# Fitting a nanobody to the charged face of an acylphosphatase

A glutamate on one of the target's loops sits in a crowd: in the starting model, a lysine, an arginine, a tyrosine and a phenylalanine from the binder all meet it. The target is an acylphosphatase from a candidate bacterial phylum, and the binder is a nanobody. All structures and outcomes here are computational predictions, with no assay behind them.

Target sequence: MAMAKARAIVRITGEVQGVGFRNFTVRKARPLGLSGYVQNLRDGSVRAEIEGERDQIEKLLEILKTEGPGQIENLEVIWSDYLDEFTGFGIQM

Starting nanobody: QVQLQESGGGLVQAGGSLRLSCAASGSTSSIFKMGWYRQAPGKQREFVAISNDGFIRYAGSVKGRFTISRDNAKNTVYLQMNSLEPEDTAVYYCNVITTSAEYWGQGTQVTVSA

In silico complex, binder last:
Amino acid sequence: MAMAKARAIVRITGEVQGVGFRNFTVRKARPLGLSGYVQNLRDGSVRAEIEGERDQIEKLLEILKTEGPGQIENLEVIWSDYLDEFTGFGIQM
Amino acid sequence: QVQLQESGGGLVQAGGSLRLSCAASGSTSSIFKMGWYRQAPGKQREFVAISNDGFIRYAGSVKGRFTISRDNAKNTVYLQMNSLEPEDTAVYYCNVITTSAEYWGQGTQVTVSA
Repeated sequence: MAMAKARAIVRITGEVQGVGFRNFTVRKARPLGLSGYVQNLRDGSVRAEIEGERDQIEKLLEILKTEGPGQIENLEVIWSDYLDEFTGFGIQM
Repeated sequence: QVQLQESGGGLVQAGGSLRLSCAASGSTSSIFKMGWYRQAPGKQREFVAISNDGFIRYAGSVKGRFTISRDNAKNTVYLQMNSLEPEDTAVYYCNVITTSAEYWGQGTQVTVSA
């Protein structure tokens, strides 16, 4: 089911800042054809907004859970409409 | 729950200016992104401007003409639109993202006449 584009708004908690998590996310997202950003938040969590094919977004999230640096405690996803908001995928400071 | 109240739309001649406001109320303690999107008739909703913590981004078509600003004490985001063109005609939507949810306003019409 690679036909549906989507947008995922993701919040990740745990030991996820200062461990290379944002760089890892970028390196895995780009080959999957995904656009968006990943950002550290003041409360210690990581936020991402990710656009692209829904199944590729789901693949990225699984890669983050299973191969990502640090220790994910929780990963929450809000699914939303694809808006073609982003060019490329990068770290948002 | 967050409620959004947009205001400031209207009819203006090309070259004119408008200022949009979007006030968020309710459970606002975790807002981290506030922004503006727009949808013209027959077109897909498109990005206009966003304000994240310490970061502002604009669509290429509005850069230099529109300015987003944010009053965190009032949980209000503004869009100052200068040098308006007929192509800016659209319904403008406020978007707010908290740690747990995304919210959209009802939209405010902006019409720019030649």

That glutamate is the target's Glu85. Numbering runs sequentially along each chain, without an antibody numbering scheme. Every round mutates the nanobody and compares the result with the template, the best design so far.

## CDR2 and the middle of the sheet

Problem: In round 1, what does Asp53Asn do in CDR2?

Solution: It is predicted to boost binding, and becomes the template. Asp53 forms a salt bridge with the target's Arg42, whereas Asn53 hydrogen-bonds to the backbone of the target's Met93. An amide can donate a hydrogen bond, which a charged carboxylate cannot, and that may suit this spot better.

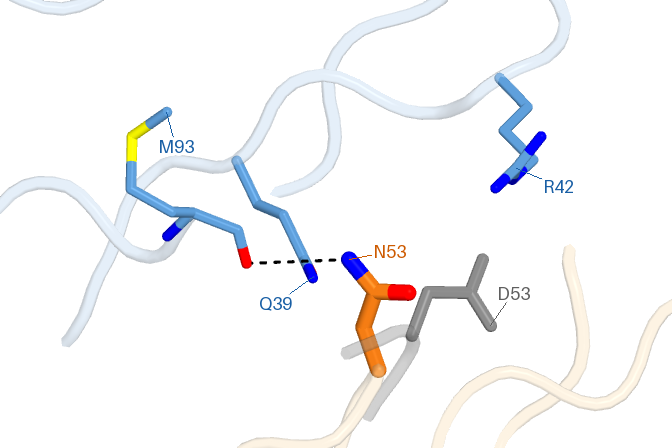
Asp53Asn near target Gln39, Arg42 and Met93, with the old side chain gray, the new one orange and target residues blue. In every panel, a dashed line is a polar contact in that particular model; the text follows the consensus of the predictions, so the two can differ.

Problem: How does Lys33Ser + Asn53Asp + Thr99Pro, touching every CDR, fare in round 2?

Solution: It is far inferior by the score, and no reliable pose emerges. In the template, Lys33 pairs with the target's Glu49 and Glu85, Asn53 bonds to its Met93, and Thr99 rests on its Arg11. Any of these could be at stake, so blame cannot be assigned.

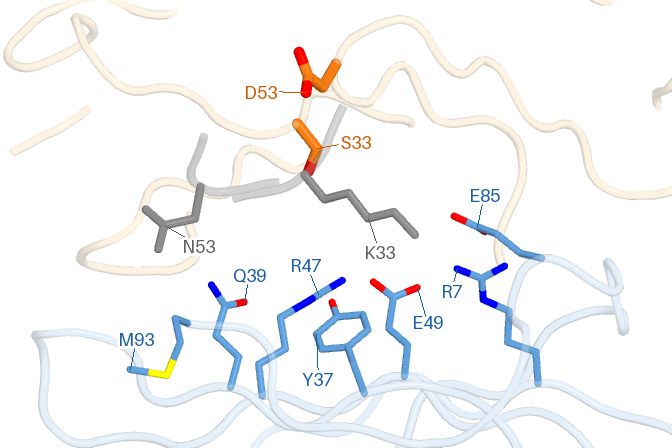
Lys33Ser and Asn53Asp near target Glu49, Glu85 and Met93.

Problem: Round 3 shortens a CDR3 side chain with Ile97Val; does it matter?

Solution: The mutation is expected to reduce affinity. Valine still lies against the target's Ile9, but the nanobody's Asn53 loses its bond to target Met93. Perhaps the smaller side chain lets the binder settle differently.

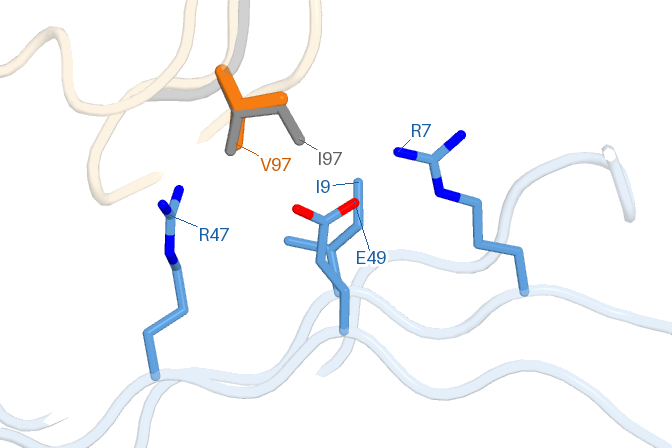
Ile97Val near target Arg7, Ile9, Arg47 and Glu49.

Problem: What follows when round 4 puts a hydrophobic residue in CDR2 with Asn53Leu?

Solution: This is expected to hurt. Leucine cannot hydrogen-bond through its side chain to the target's Met93, and only grazes its Gln39 and Leu41. The nanobody's Asn52 also loses its bond to that Gln39. Similar size seems insufficient without the polar group.

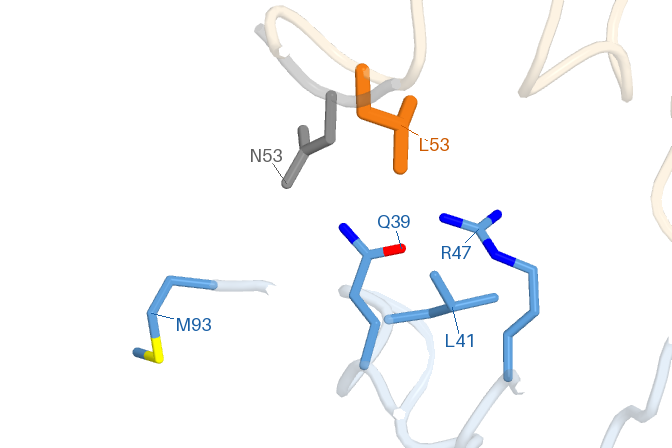
Asn53Leu near target Gln39, Leu41 and Met93.

Problem: Round 5 reverses a CDR1 charge with Lys33Asp; what is the result?

Solution: Binding is predicted to diminish sharply. Lys33 bridges the target's Glu49 and Glu85, despite lying near its positive Arg7. Aspartate pairs with target Arg47 instead, but faces Glu49 with like charge. The pose shifts, and the nanobody's Asn52 and Asn53 lose their hydrogen bonds, apparently a greater cost than the new contacts repay.

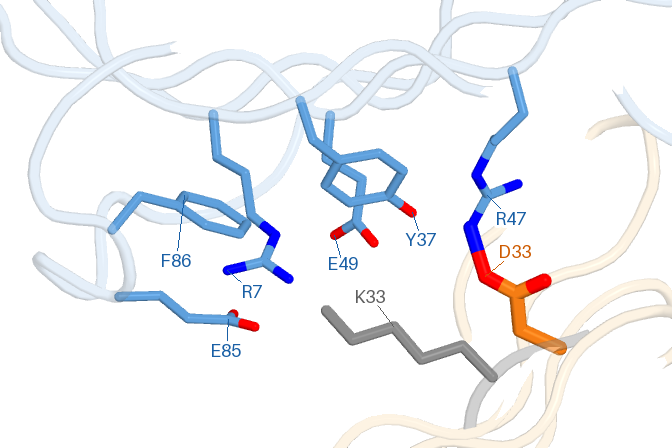
Lys33Asp near target Arg7, Arg47, Glu49 and Glu85.

## CDR1 and CDR3 along the strands

Problem: How does round 6 turn out, with Phe32Tyr + Ser100Asn + Glu102Asp?

Solution: A large reduction in affinity is expected, and the model finds no convincing placement. In the template, Phe32 lies on the target's Leu41 and Arg47, while Ser100 skims its Ile78. Glu102 engages its Arg7, Ile9 and Ser80. A shorter aspartate might not reach those partners, though this round cannot separate the mutations.

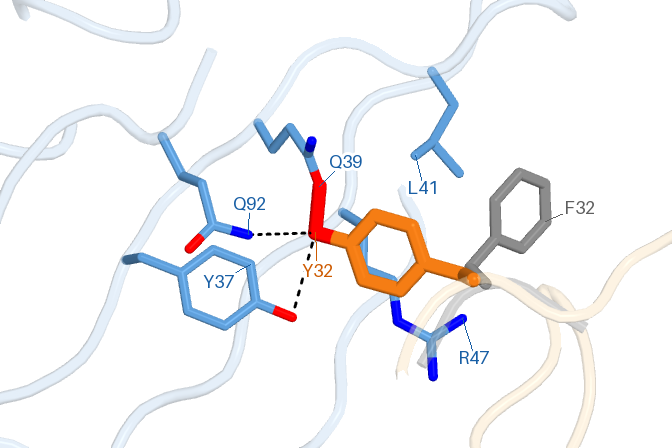
Phe32Tyr near target Gln39, Leu41 and Arg47.

Problem: What about stiffening CDR3 with Ala101Pro in round 7?

Solution: Predicted binding is essentially unchanged, so the template stays. Both residues only brush the target's Ile78, which may explain the tolerance. The nanobody's Ile97 picks up a contact with target Arg47, to no evident benefit.

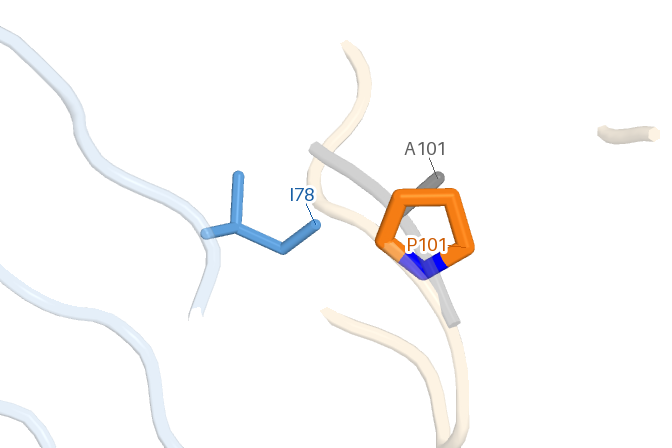
Ala101Pro beside target Ile78.

Problem: Round 8 enlarges a CDR1 ring with Phe32Trp; what changes?

Solution: The two designs are about level by the score, and the template is kept. Tryptophan stays on the target's Leu41 and exchanges its Arg47 for Arg42. This looks like an even trade.

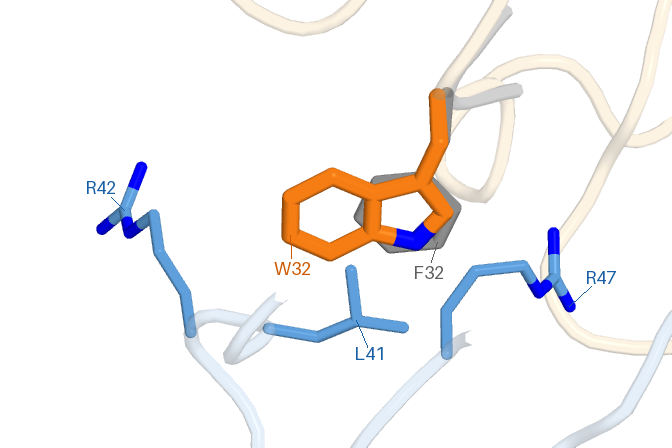
Phe32Trp near target Leu41, Arg42 and Arg47.

Problem: What does an extra methyl group in CDR3 do in round 9, through Ser100Thr?

Solution: It is expected neither to help nor to hurt, and is not kept. Serine grazes the target's Ile78, and threonine adds equally faint contact with its Arg11 and Arg47. The position appears peripheral.

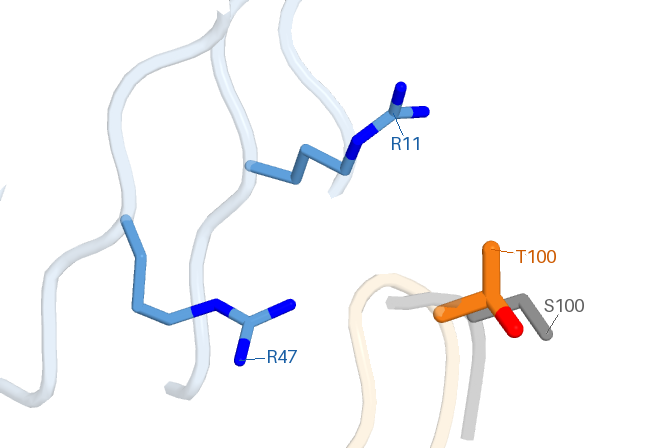
Ser100Thr near target Arg11 and Arg47.

## CDR2 and its CDR1 neighbors

Problem: Round 10 swaps isomers in CDR2 with Ile50Leu; what is the effect?

Solution: It is predicted to diminish binding greatly. Either residue makes only slight contact with the target's Glu85, but with leucine, the nanobody's Arg57 loses its salt bridge to that glutamate. Isoleucine's branching may help position Arg57, so a residue can matter with little target contact of its own.

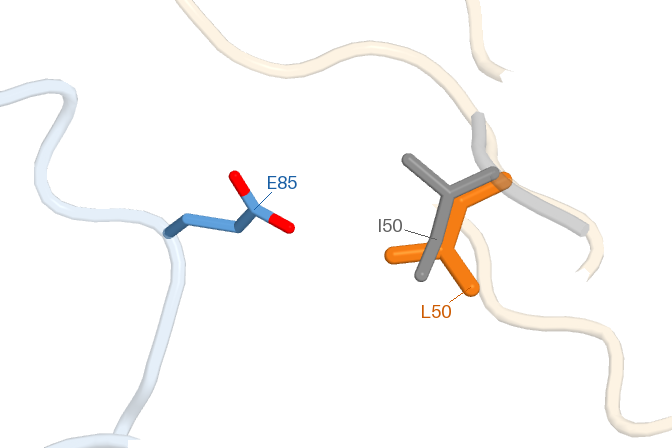
Ile50Leu beside target Glu85.

Problem: How does Phe32Tyr behave on its own in round 11?

Solution: It is expected to enhance affinity, and joins the template. Like tryptophan, tyrosine contacts the target's Leu41 and Arg42, but it also hydrogen-bonds to the Arg42 backbone. The nanobody's Asn52 gains a backbone bond to target Gln92 as well. These bonds may explain the gain, and round 6's loss now seems to involve its other mutations.

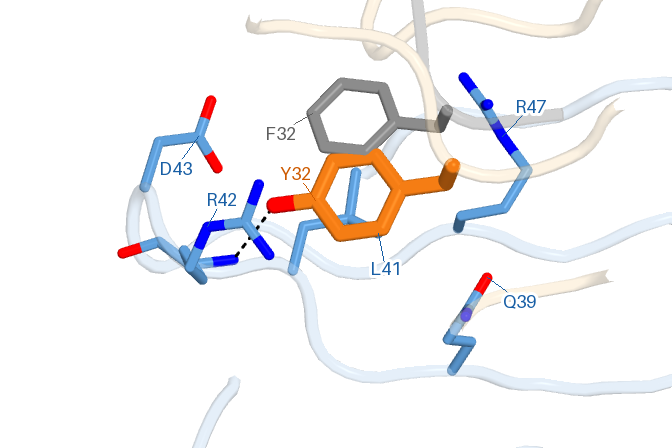
Phe32Tyr near target Leu41, Arg42 and Arg47.

Problem: In round 12, what comes of Lys33Leu + Ile50Leu + Asn53Gln?

Solution: The combination is expected to hurt badly, and yields no dependable pose. Leu33 cannot form salt bridges with the target's Glu49 and Glu85, and Leu50 was already costly alone. With both present, we learn little about glutamine as a replacement for Asn53 against target Met93.

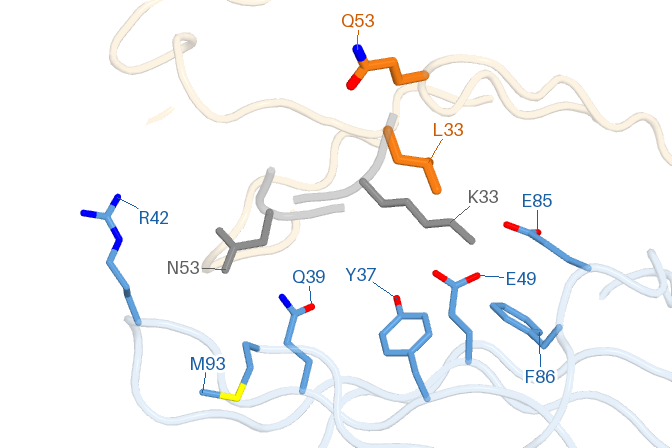
Lys33Leu and Asn53Gln near target Glu49, Glu85 and Met93.

Problem: With Tyr32 in place, what does round 13's reversion Asn53Asp do?

Solution: It proves far inferior by the score. The salt bridge to the target's Arg42 returns, replacing the bond and packing with its Met93. The nanobody's Tyr32 also lets go of Arg42, and its Asn52 loses the backbone bond to target Gln92. One ion pair seems a poor substitute for that network.

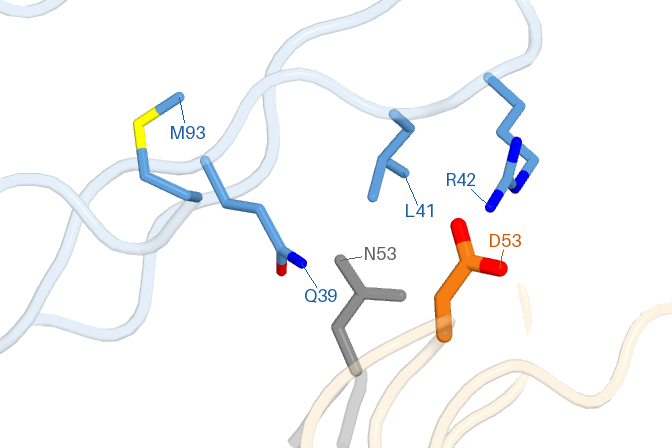
Asn53Asp near target Gln39, Arg42 and Met93.

Problem: Round 14 removes a CDR2 side chain with Asn52Gly; how does the design respond?

Solution: Affinity is expected to be much reduced. Asn52 hydrogen-bonds to the target's Gln39 and Gln92, while glycine holds no lasting contact. The nanobody's Asn53 loses its bond to target Met93, and its Tyr32 leaves target Arg42 for Tyr37, Gln39 and Arg47. Asn52 probably organizes this region, and glycine's flexibility may add to the cost.

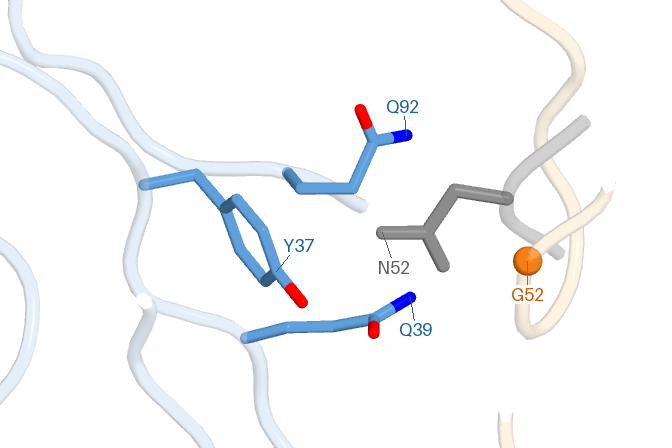
Asn52Gly near target Tyr37, Gln39 and Gln92.

## Around the target's Glu49 and Leu41

Problem: What does another isomer swap, Ile97Leu in CDR3, bring in round 15?

Solution: No real change in binding is predicted, and the template stands. Packing moves from the target's Ile9 to its Glu49. Since leucine is tolerated and valine was not, side-chain volume may matter more here than branching.

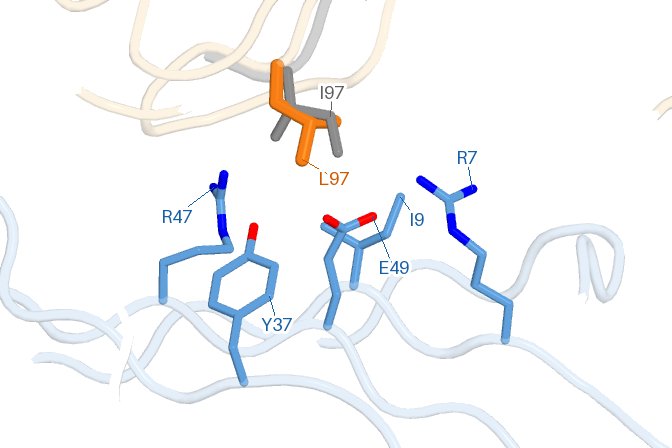
Ile97Leu near target Ile9, Arg47 and Glu49.

Problem: Where does Tyr32Val + Asn53Gln + Ile97Leu leave the design in round 16?

Solution: It is superior by the score, and all three mutations enter the template. Val32 keeps contact with the target's Leu41 but gives up Arg42. The longer Gln53 lies against target Gln39 and bonds to the backbones of both Asn40 and Met93. Leu97 now spans target Ile9 and Glu49.

Glutamine's reach could offset the lost tyrosine bond and the lost backbone bond between the nanobody's Asn52 and target Gln92. Still, only Leu97 has been tried alone, without effect, so the credit belongs to the set.

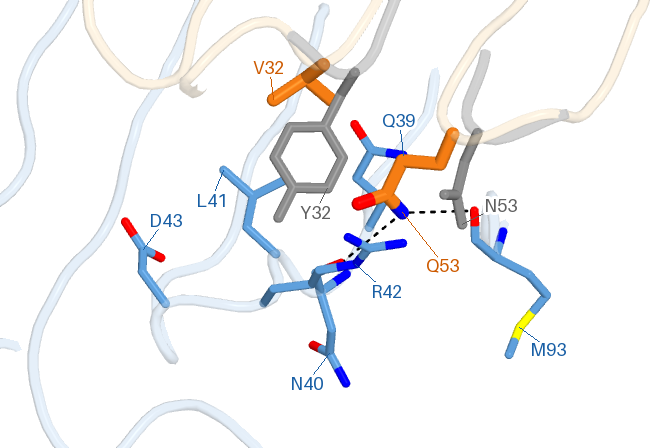
Asn53Gln and Tyr32Val near target Gln39, Asn40, Leu41 and Met93.

Problem: What happens with Lys33Tyr + Arg57Gly + Leu97Ile in round 17?

Solution: Binding is predicted to diminish severely, and the pose becomes uncertain. Both positive partners of the target's Glu85 are gone, along with the charge facing its Glu49. That is a likelier cause than restoring Ile97, which served earlier templates against target Ile9, but no mutation is isolated.

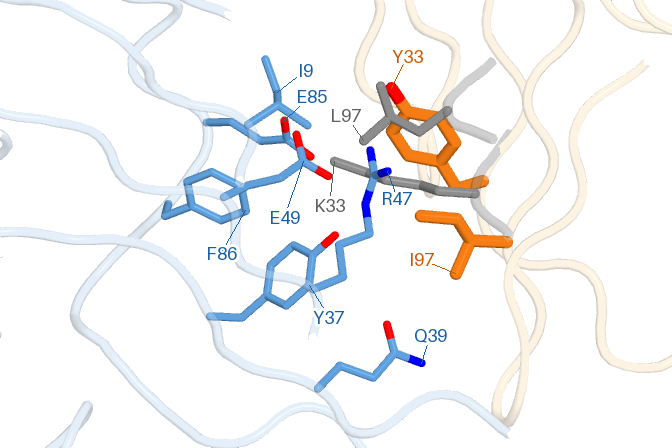
Lys33Tyr and Leu97Ile near target Ile9, Glu49 and Glu85.

Problem: Round 18 keeps the CDR1 charge but changes its shape with Lys33Arg; how does that compare?

Solution: It is expected to hurt greatly. Arginine retains the salt bridge to the target's Glu49, misses its Glu85, and sits near its positive Arg7. The nanobody's Arg57 loses its bond to the Glu85 backbone, and its Arg45 leaves target Leu83. Lysine's compact tip probably fits between the glutamates better than a broad guanidinium group.

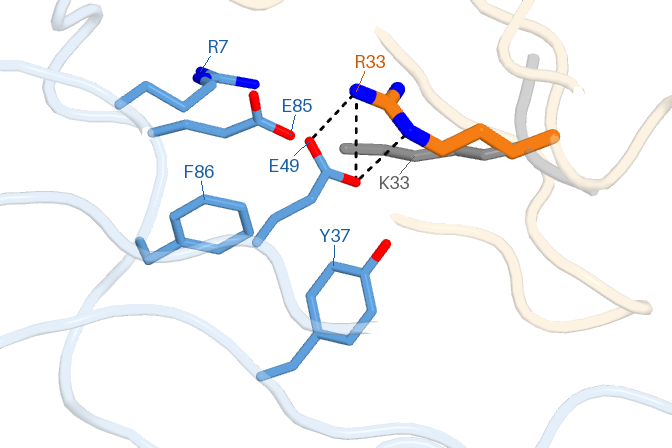
Lys33Arg near target Arg7, Glu49 and Glu85.

## The whole interface

The best design comes from round 16 and differs from the start by Phe32Val + Asp53Gln + Ile97Leu. It is far superior to the starting nanobody by the score, and its interface is predicted with confidence.

Final nanobody: QVQLQESGGGLVQAGGSLRLSCAASGSTSSIVKMGWYRQAPGKQREFVAISNQGFIRYAGSVKGRFTISRDNAKNTVYLQMNSLEPEDTAVYYCNVLTTSAEYWGQGTQVTVSA

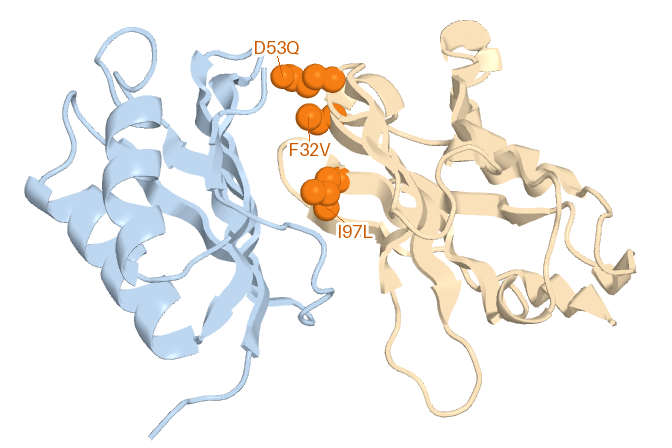
The final complex, with the target pale blue, the nanobody pale orange and side chains that differ from the start as orange spheres.

Against the target's Glu49 and Glu85, the predictions favor lysine at nanobody position 33, with Arg57 also meeting Glu85 and Ile50 apparently supporting it. In CDR2 they favor neutral amides: Asn52 against target Gln39 and Gln92, and asparagine or, in the final combination, glutamine at 53 to reach the target's backbone.

The modelled interface also favors isoleucine or leucine at binder position 97, near target Ile9 and Glu49. Position 32 accepts several residues that cover target Leu41, and positions 100 and 101 tolerate the single changes tried. The nanobody's Glu102 pairs with target Arg7, and its framework Tyr37, Arg45, Phe47 and Trp104 cover target Leu83 and Glu85, although none was tested individually.

The predictions argue against replacing the binder's Lys33, even with arginine, and against leucine at 50, glycine at 52, aspartate or leucine at 53, and valine at 97. On this surface, they favor side chains whose shape preserves their neighbors' bonds as well as their own.